# A nanobody against the glycine cleavage system H protein

A glutamate on a β-strand stands out at this site, its negative charge set among valines and a phenylalanine. It belongs to the target, the glycine cleavage system H protein from Planctomycetota. All structures here are computed, and whether an edit helps or hurts binding is a prediction that no measurement has checked.

Target sequence: MSPEELLYAKTHEWVLLTEEDGAKVATVGLSAFAVEALTDLVFMELPKVGTAVQPQQSICEIESVKAVSDLYSPVEGEVIAVNETLPDQLEILSSDPFGAGWVCKIKLSGEAGLGDLMDYPAYQKACEEEAH

Starting nanobody (VHH): QVQLVESGGGSVQPGGSLRLSCVVSGYTVSDLRPGWFRQVPGKGLEWVSGIGYGGSGTYYADSVKGRFTISQDNAKNTVYLQMNSLKPEDTAMYYCAAVPPPVYGGLRERYWGKGTQVTVSS

Numbering runs sequentially along each chain, without an antibody scheme. That glutamate is Glu63, and it initially pairs with the binder's Arg33 and Arg110. Each mutant edits the binder, building on the best design so far.

## CDR1 and CDR3 along the target's strands

What do Arg33 to Tyr in CDR1 and Leu107 to Tyr in CDR3 do together? They are predicted to be damaging and are dropped. Arg33 forms salt bridges with the target's Glu61 and Glu63, while Leu107 rests against its Ala67 and Ser69. The mutant cannot be placed reliably, so lost charge and added bulk both remain suspects.

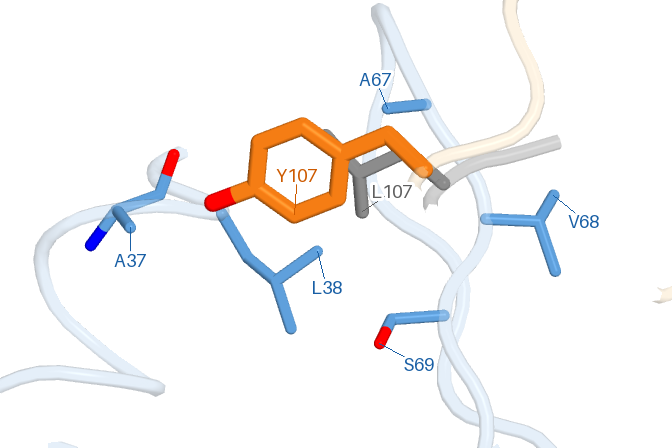
Leu107 to Tyr, with the old side chain gray, the new one orange and target residues, including Ala67 and Ser69, blue. Dashes in these pictures mark polar contacts in a single prediction; the text goes by what most predictions agree on, which may be fewer bonds.

How does Leu107 to Ile fare? It is predicted to be neutral, and leucine stays. Isoleucine only grazes the target's Ala67 and Val68, suggesting that leucine's closer fit matters little at this stage.

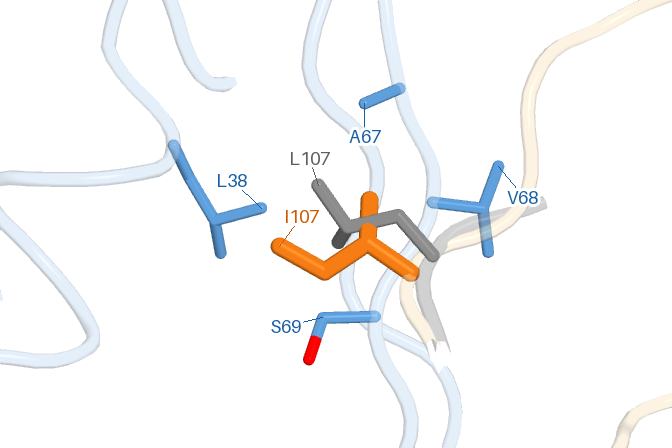
Leu107 to Ile beside the target's Ala67, Val68 and Ser69.

What about Val99 to Met in CDR3? This mutant ranks lower and is set aside. Valine sits against the target's Val68; longer methionine may crowd that spot, though no dependable model emerges to show it.

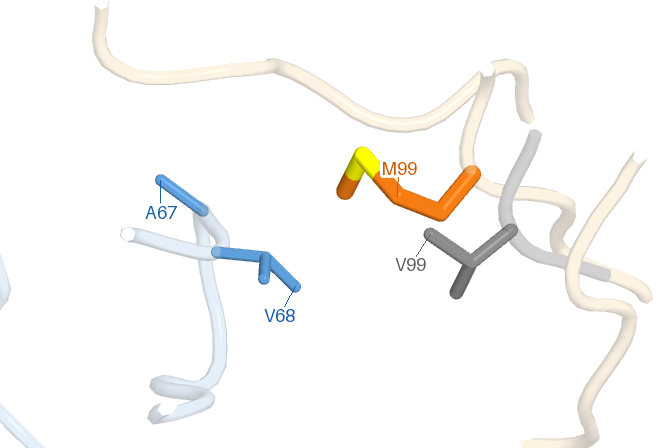
Val99 to Met near the target's Ala67 and Val68.

What follows from Arg33 to Lys with Val99 to Ala? The pair ranks far higher and becomes the best design so far. Lysine keeps the salt bridges to the target's Glu61 and Glu63 and reaches Val68, which alanine still touches. The binder's Leu107 gains the target's Ala37 and Leu38, and Arg110 adds a backbone hydrogen bond to its Lys66. Smaller side chains may let the loops settle closer, but neither edit can be credited alone.

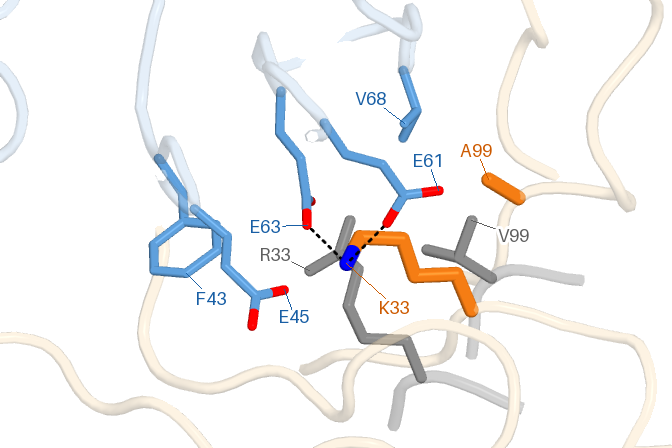
Arg33 to Lys and Val99 to Ala with the target's Glu61, Glu63 and Val68.

Does Val103 to Ile in CDR3 change anything? It is predicted to be tolerated, without gain, and is not kept. Either side chain merely brushes the target's Tyr72.

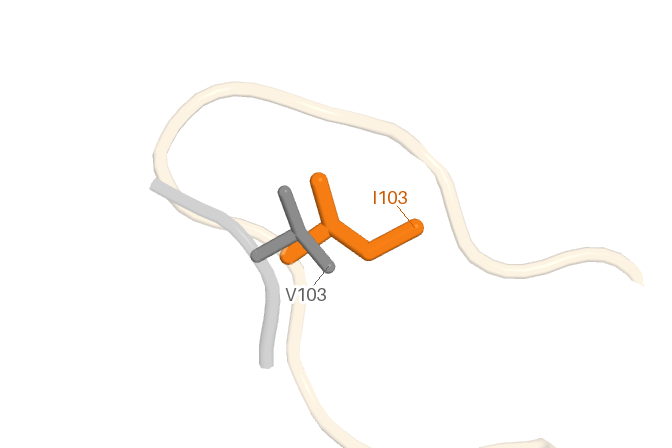
A close view of Val103 to Ile.

How about Pro34 to Asn in CDR1 with Pro100 to Glu in CDR3? The combination is computed to be favorable and carries forward. Neither proline holds the target steadily, nor does asparagine, and glutamate only skims its Val68. Nearby, the binder's Pro102 and Gly106 engage the target's Ser69, while Lys33 and Arg108 lose packing against its Val68 and Arg108 loses its bridge to Glu61. Removing rigid prolines may allow the loops to rearrange.

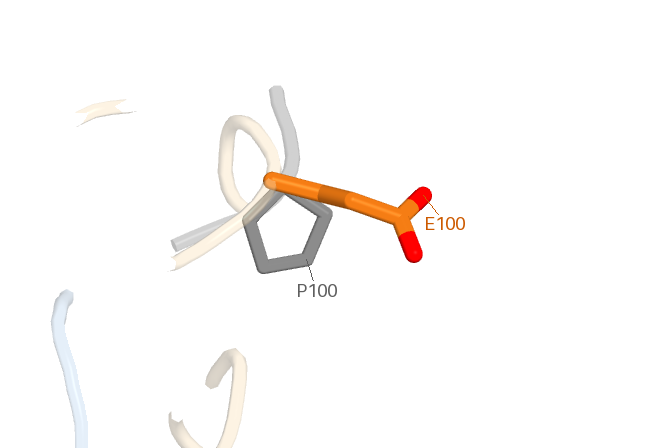
A close view of Pro100 to Glu.

## The middle and end of CDR3

What happens with Gly106 to Asp and Leu107 to Asp? They are predicted to destabilize the complex and are discarded. Glycine's backbone hydrogen bond to the target's Ser69 disappears. Asp107 bonds to that serine but gives up leucine's contact with the target's Ala37 and Leu38, a nonpolar patch probably ill suited to charge.

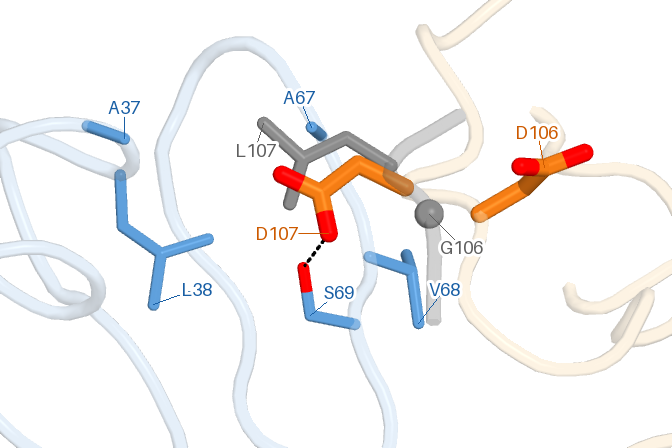
Gly106 to Asp and Leu107 to Asp by the target's Ala37, Leu38 and Ser69.

Where does Arg110 to Gln land? It ranks lower, so arginine remains. Glutamine keeps the backbone pairing with the target's Lys66, but the salt bridge to Glu63 becomes a hydrogen bond, and the bonds to the Ser64 and Val65 backbone vanish. Both charge and reach seem to matter.

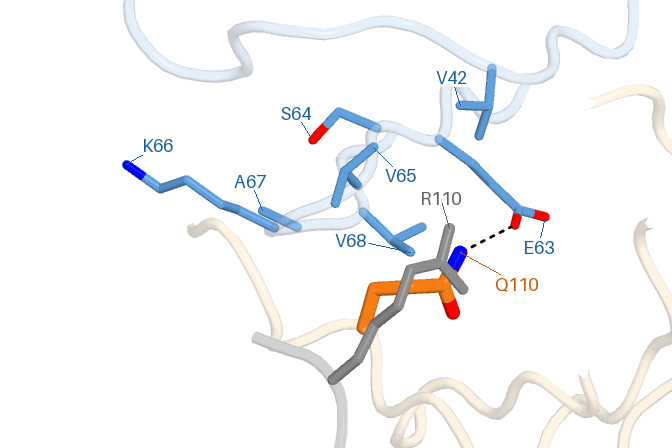
Arg110 to Gln alongside target residues Glu63 to Val68.

And Gly105 to Phe with Arg110 to Lys? This pair is predicted to be strongly deleterious and is left behind. Gly105 lies lightly against the target's Thr11 and Tyr72, where a ring may not fit, and lysine may not reproduce arginine's hydrogen bonds. Without a trustworthy bound structure, the cause stays open.

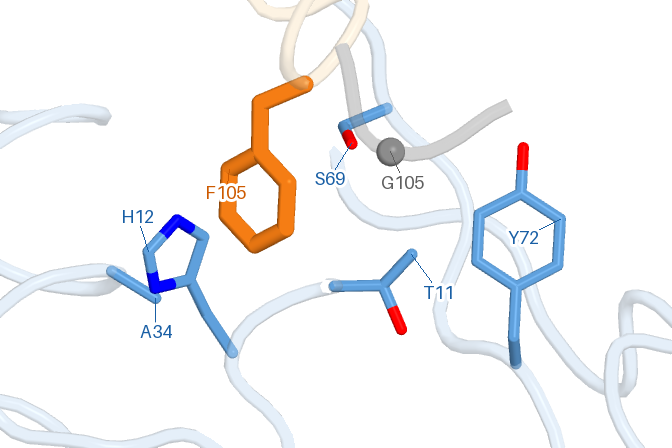
Gly105 to Phe near the target's Thr11, His12 and Tyr72.

What comes of Tyr104 to Val with Gly106 to Leu? The mutant ranks far lower and goes no further. Tyrosine spans the target's Thr11, Gln56 and Tyr72, whereas valine reaches only Tyr72. Backbone hydrogen bonds from binder positions 106 and 103 to the target's Ser69 and Tyr72 also go, so either edit could be responsible.

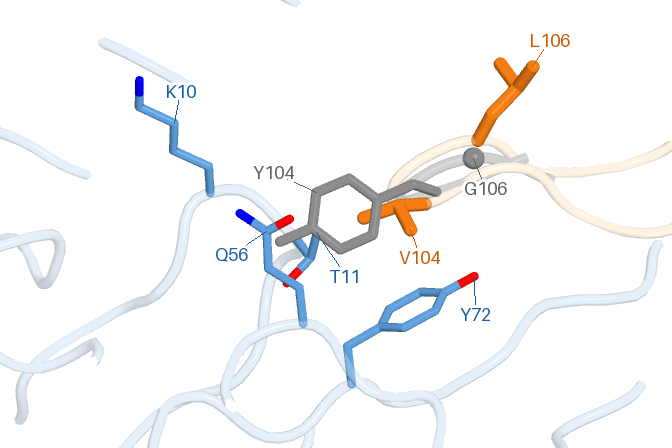
Tyr104 to Val and Gly106 to Leu with the target's Thr11, Gln56 and Tyr72.

How does Arg110 to Asn compare? It is computed to be highly unfavorable and is rejected. Asparagine still bonds to the backbone of the target's Val65 and Lys66 but loses Ser64 and Glu63. Being shorter than glutamine, it apparently cannot reach the glutamate at all.

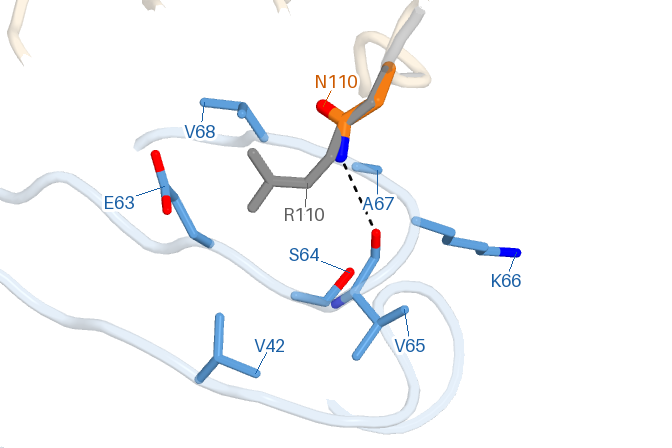
Arg110 to Asn beside the target's Glu63, Ser64, Val65 and Lys66.

What is the effect of Val103 to Pro? It is predicted to be beneficial and joins the best design so far. The contacts do not explain this: a backbone hydrogen bond to the target's Tyr72 is lost, and the binder's Leu107 leaves the target's Ser69. Proline might hold the loop in a useful shape.

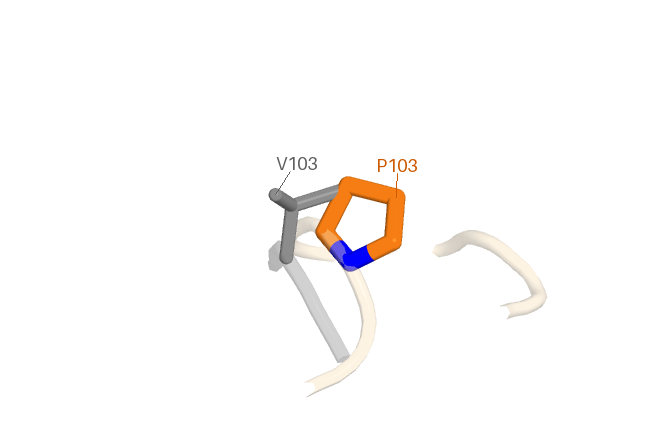
A close view of Val103 to Pro.

What if Pro103 to Met accompanies Leu107 to Tyr? Together they are predicted to be severely damaging, and neither stays. Methionine finds no lasting contact, and tyrosine trades the target's Ala37 for Ala67. Although the binder's Arg108 gains salt bridges, its Pro102 leaves the target's Val68 and Ser69 and its Tyr104 leaves Thr11, suggesting a displaced loop.

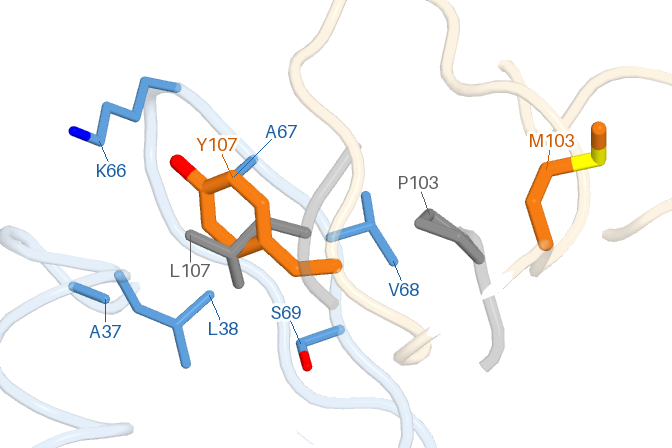
Pro103 to Met and Leu107 to Tyr with the target's Ala37, Leu38 and Ala67.

What does Tyr104 to His do? It ranks far lower, so tyrosine is retained. Histidine still meets the target's Gln56 and Tyr72 but misses Thr11, as valine did. The larger ring probably covers this surface better.

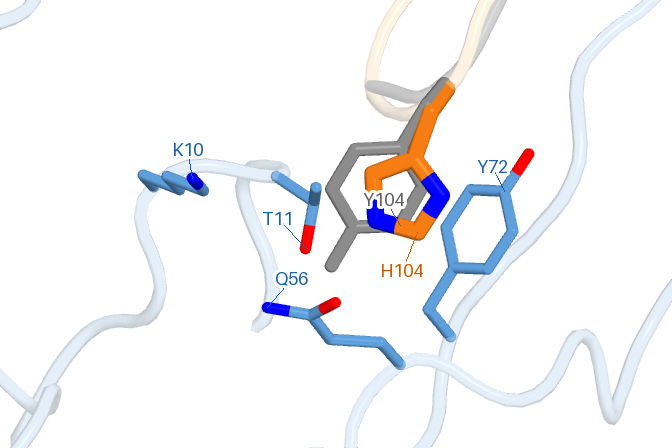
Tyr104 to His against the target's Thr11, Gln56 and Tyr72.

## Across the CDR3 and CDR2 contacts

How do Arg108 to Lys and Arg110 to Leu perform? They are computed to be unfavorable and are not adopted. Backbone pairing with the target's Val68 and Lys66 survives, but lysine no longer leans on Val68. Nonpolar leucine cannot replace arginine's bonds to the target's Glu63, Ser64 and Val65, a plausible part of the cost.

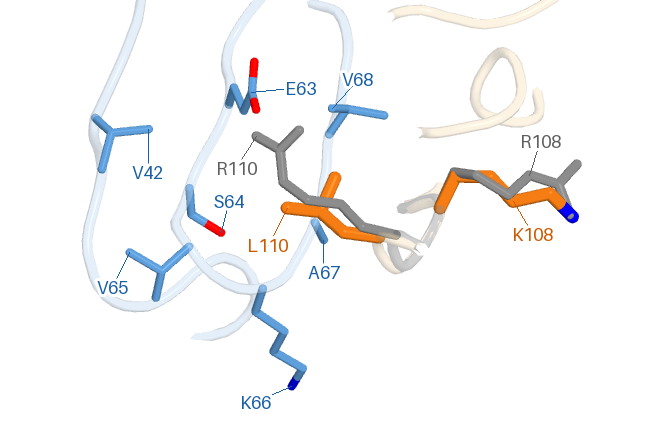
Arg108 to Lys and Arg110 to Leu along target residues Glu63 to Val68.

What about Tyr59 to Ala in CDR2 with Arg110 to Lys? The pair is predicted to destabilize the complex greatly and is dropped. Tyr59 lies against the target's Phe43 and hydrogen-bonds to its Glu45, which alanine's side chain cannot do. The mutant's placement is uncertain, as with the earlier one carrying Lys110, and neither isolates that edit.

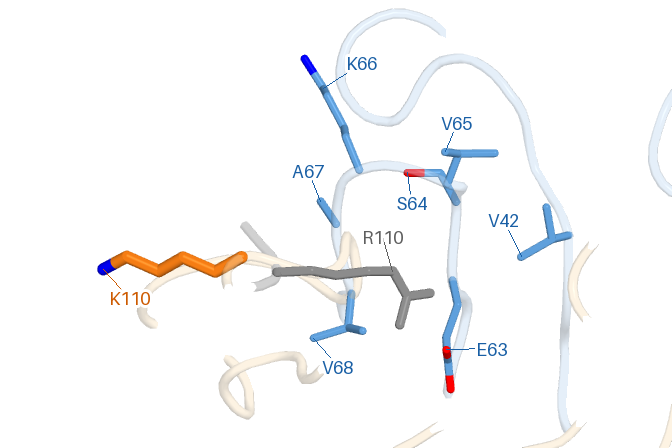
Arg110 to Lys, laid onto the earlier design's pose, near target residues Glu63 to Val68.

Where do Pro103 to Phe and Leu107 to Met lead? The mutant ranks lower, leaving the best design so far unchanged. Phenylalanine, like proline, hardly meets the target's Tyr72, and methionine keeps the target's Ala37 and Leu38 while adding Ala67. The binder's Pro102 loses the target's Val68, perhaps reflecting a change in loop shape.

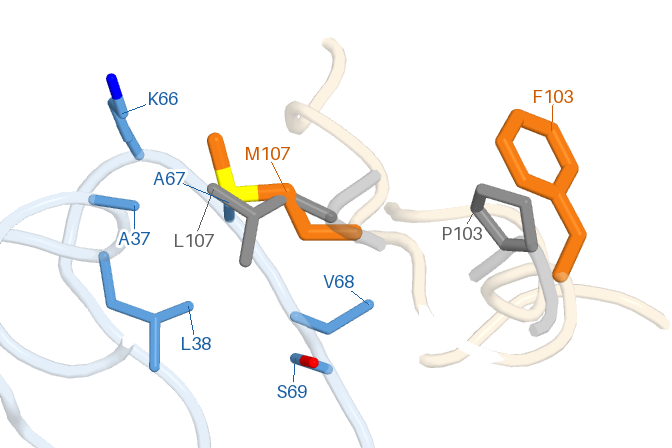
Pro103 to Phe and Leu107 to Met with the target's Ala37, Leu38 and Ala67.

## The whole interface

The best design overall combines Arg33 to Lys, Pro34 to Asn, Val99 to Ala, Pro100 to Glu and Val103 to Pro. It ranks far higher than the start, with a confidently predicted interface.

Final sequence: QVQLVESGGGSVQPGGSLRLSCVVSGYTVSDLKNGWFRQVPGKGLEWVSGIGYGGSGTYYADSVKGRFTISQDNAKNTVYLQMNSLKPEDTAMYYCAAAEPPPYGGLRERYWGKGTQVTVSS

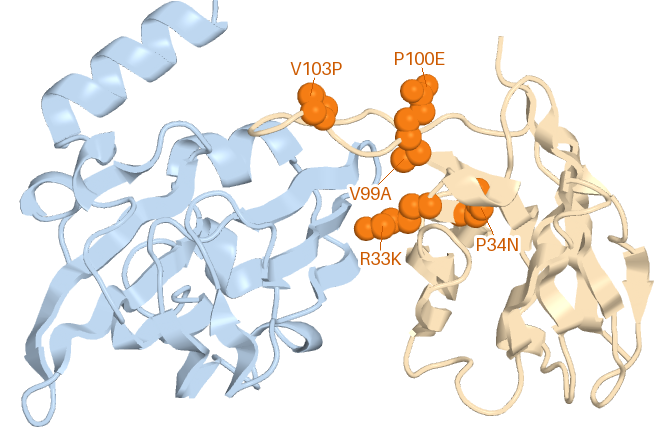
The final complex, with the target pale blue, the binder pale orange and side chains that differ from the start as orange spheres.

The predictions favor positive charge facing the target's Glu61 and Glu63: lysine at binder position 33 and arginine at 110, which also bonds to the target's backbone. They favor tyrosine at 104 across the target's Thr11, Gln56 and Tyr72, and leucine at 107 against its Ala37 and Leu38. The binder's Tyr59 and its unedited framework residues Phe37, Leu45, Trp47 and Trp112 cover the target's nonpolar Val42, Phe43 and Val65.

Loop shape seems to count too. The favored binder has proline at 103 and, on evidence from paired edits, alanine at 99, glycines at 105 and 106, and no proline at 34 or 100. The predictions argue against bulk at 99, smaller side chains at 104, paired aspartates at 106 and 107, and neutral replacements for Arg110.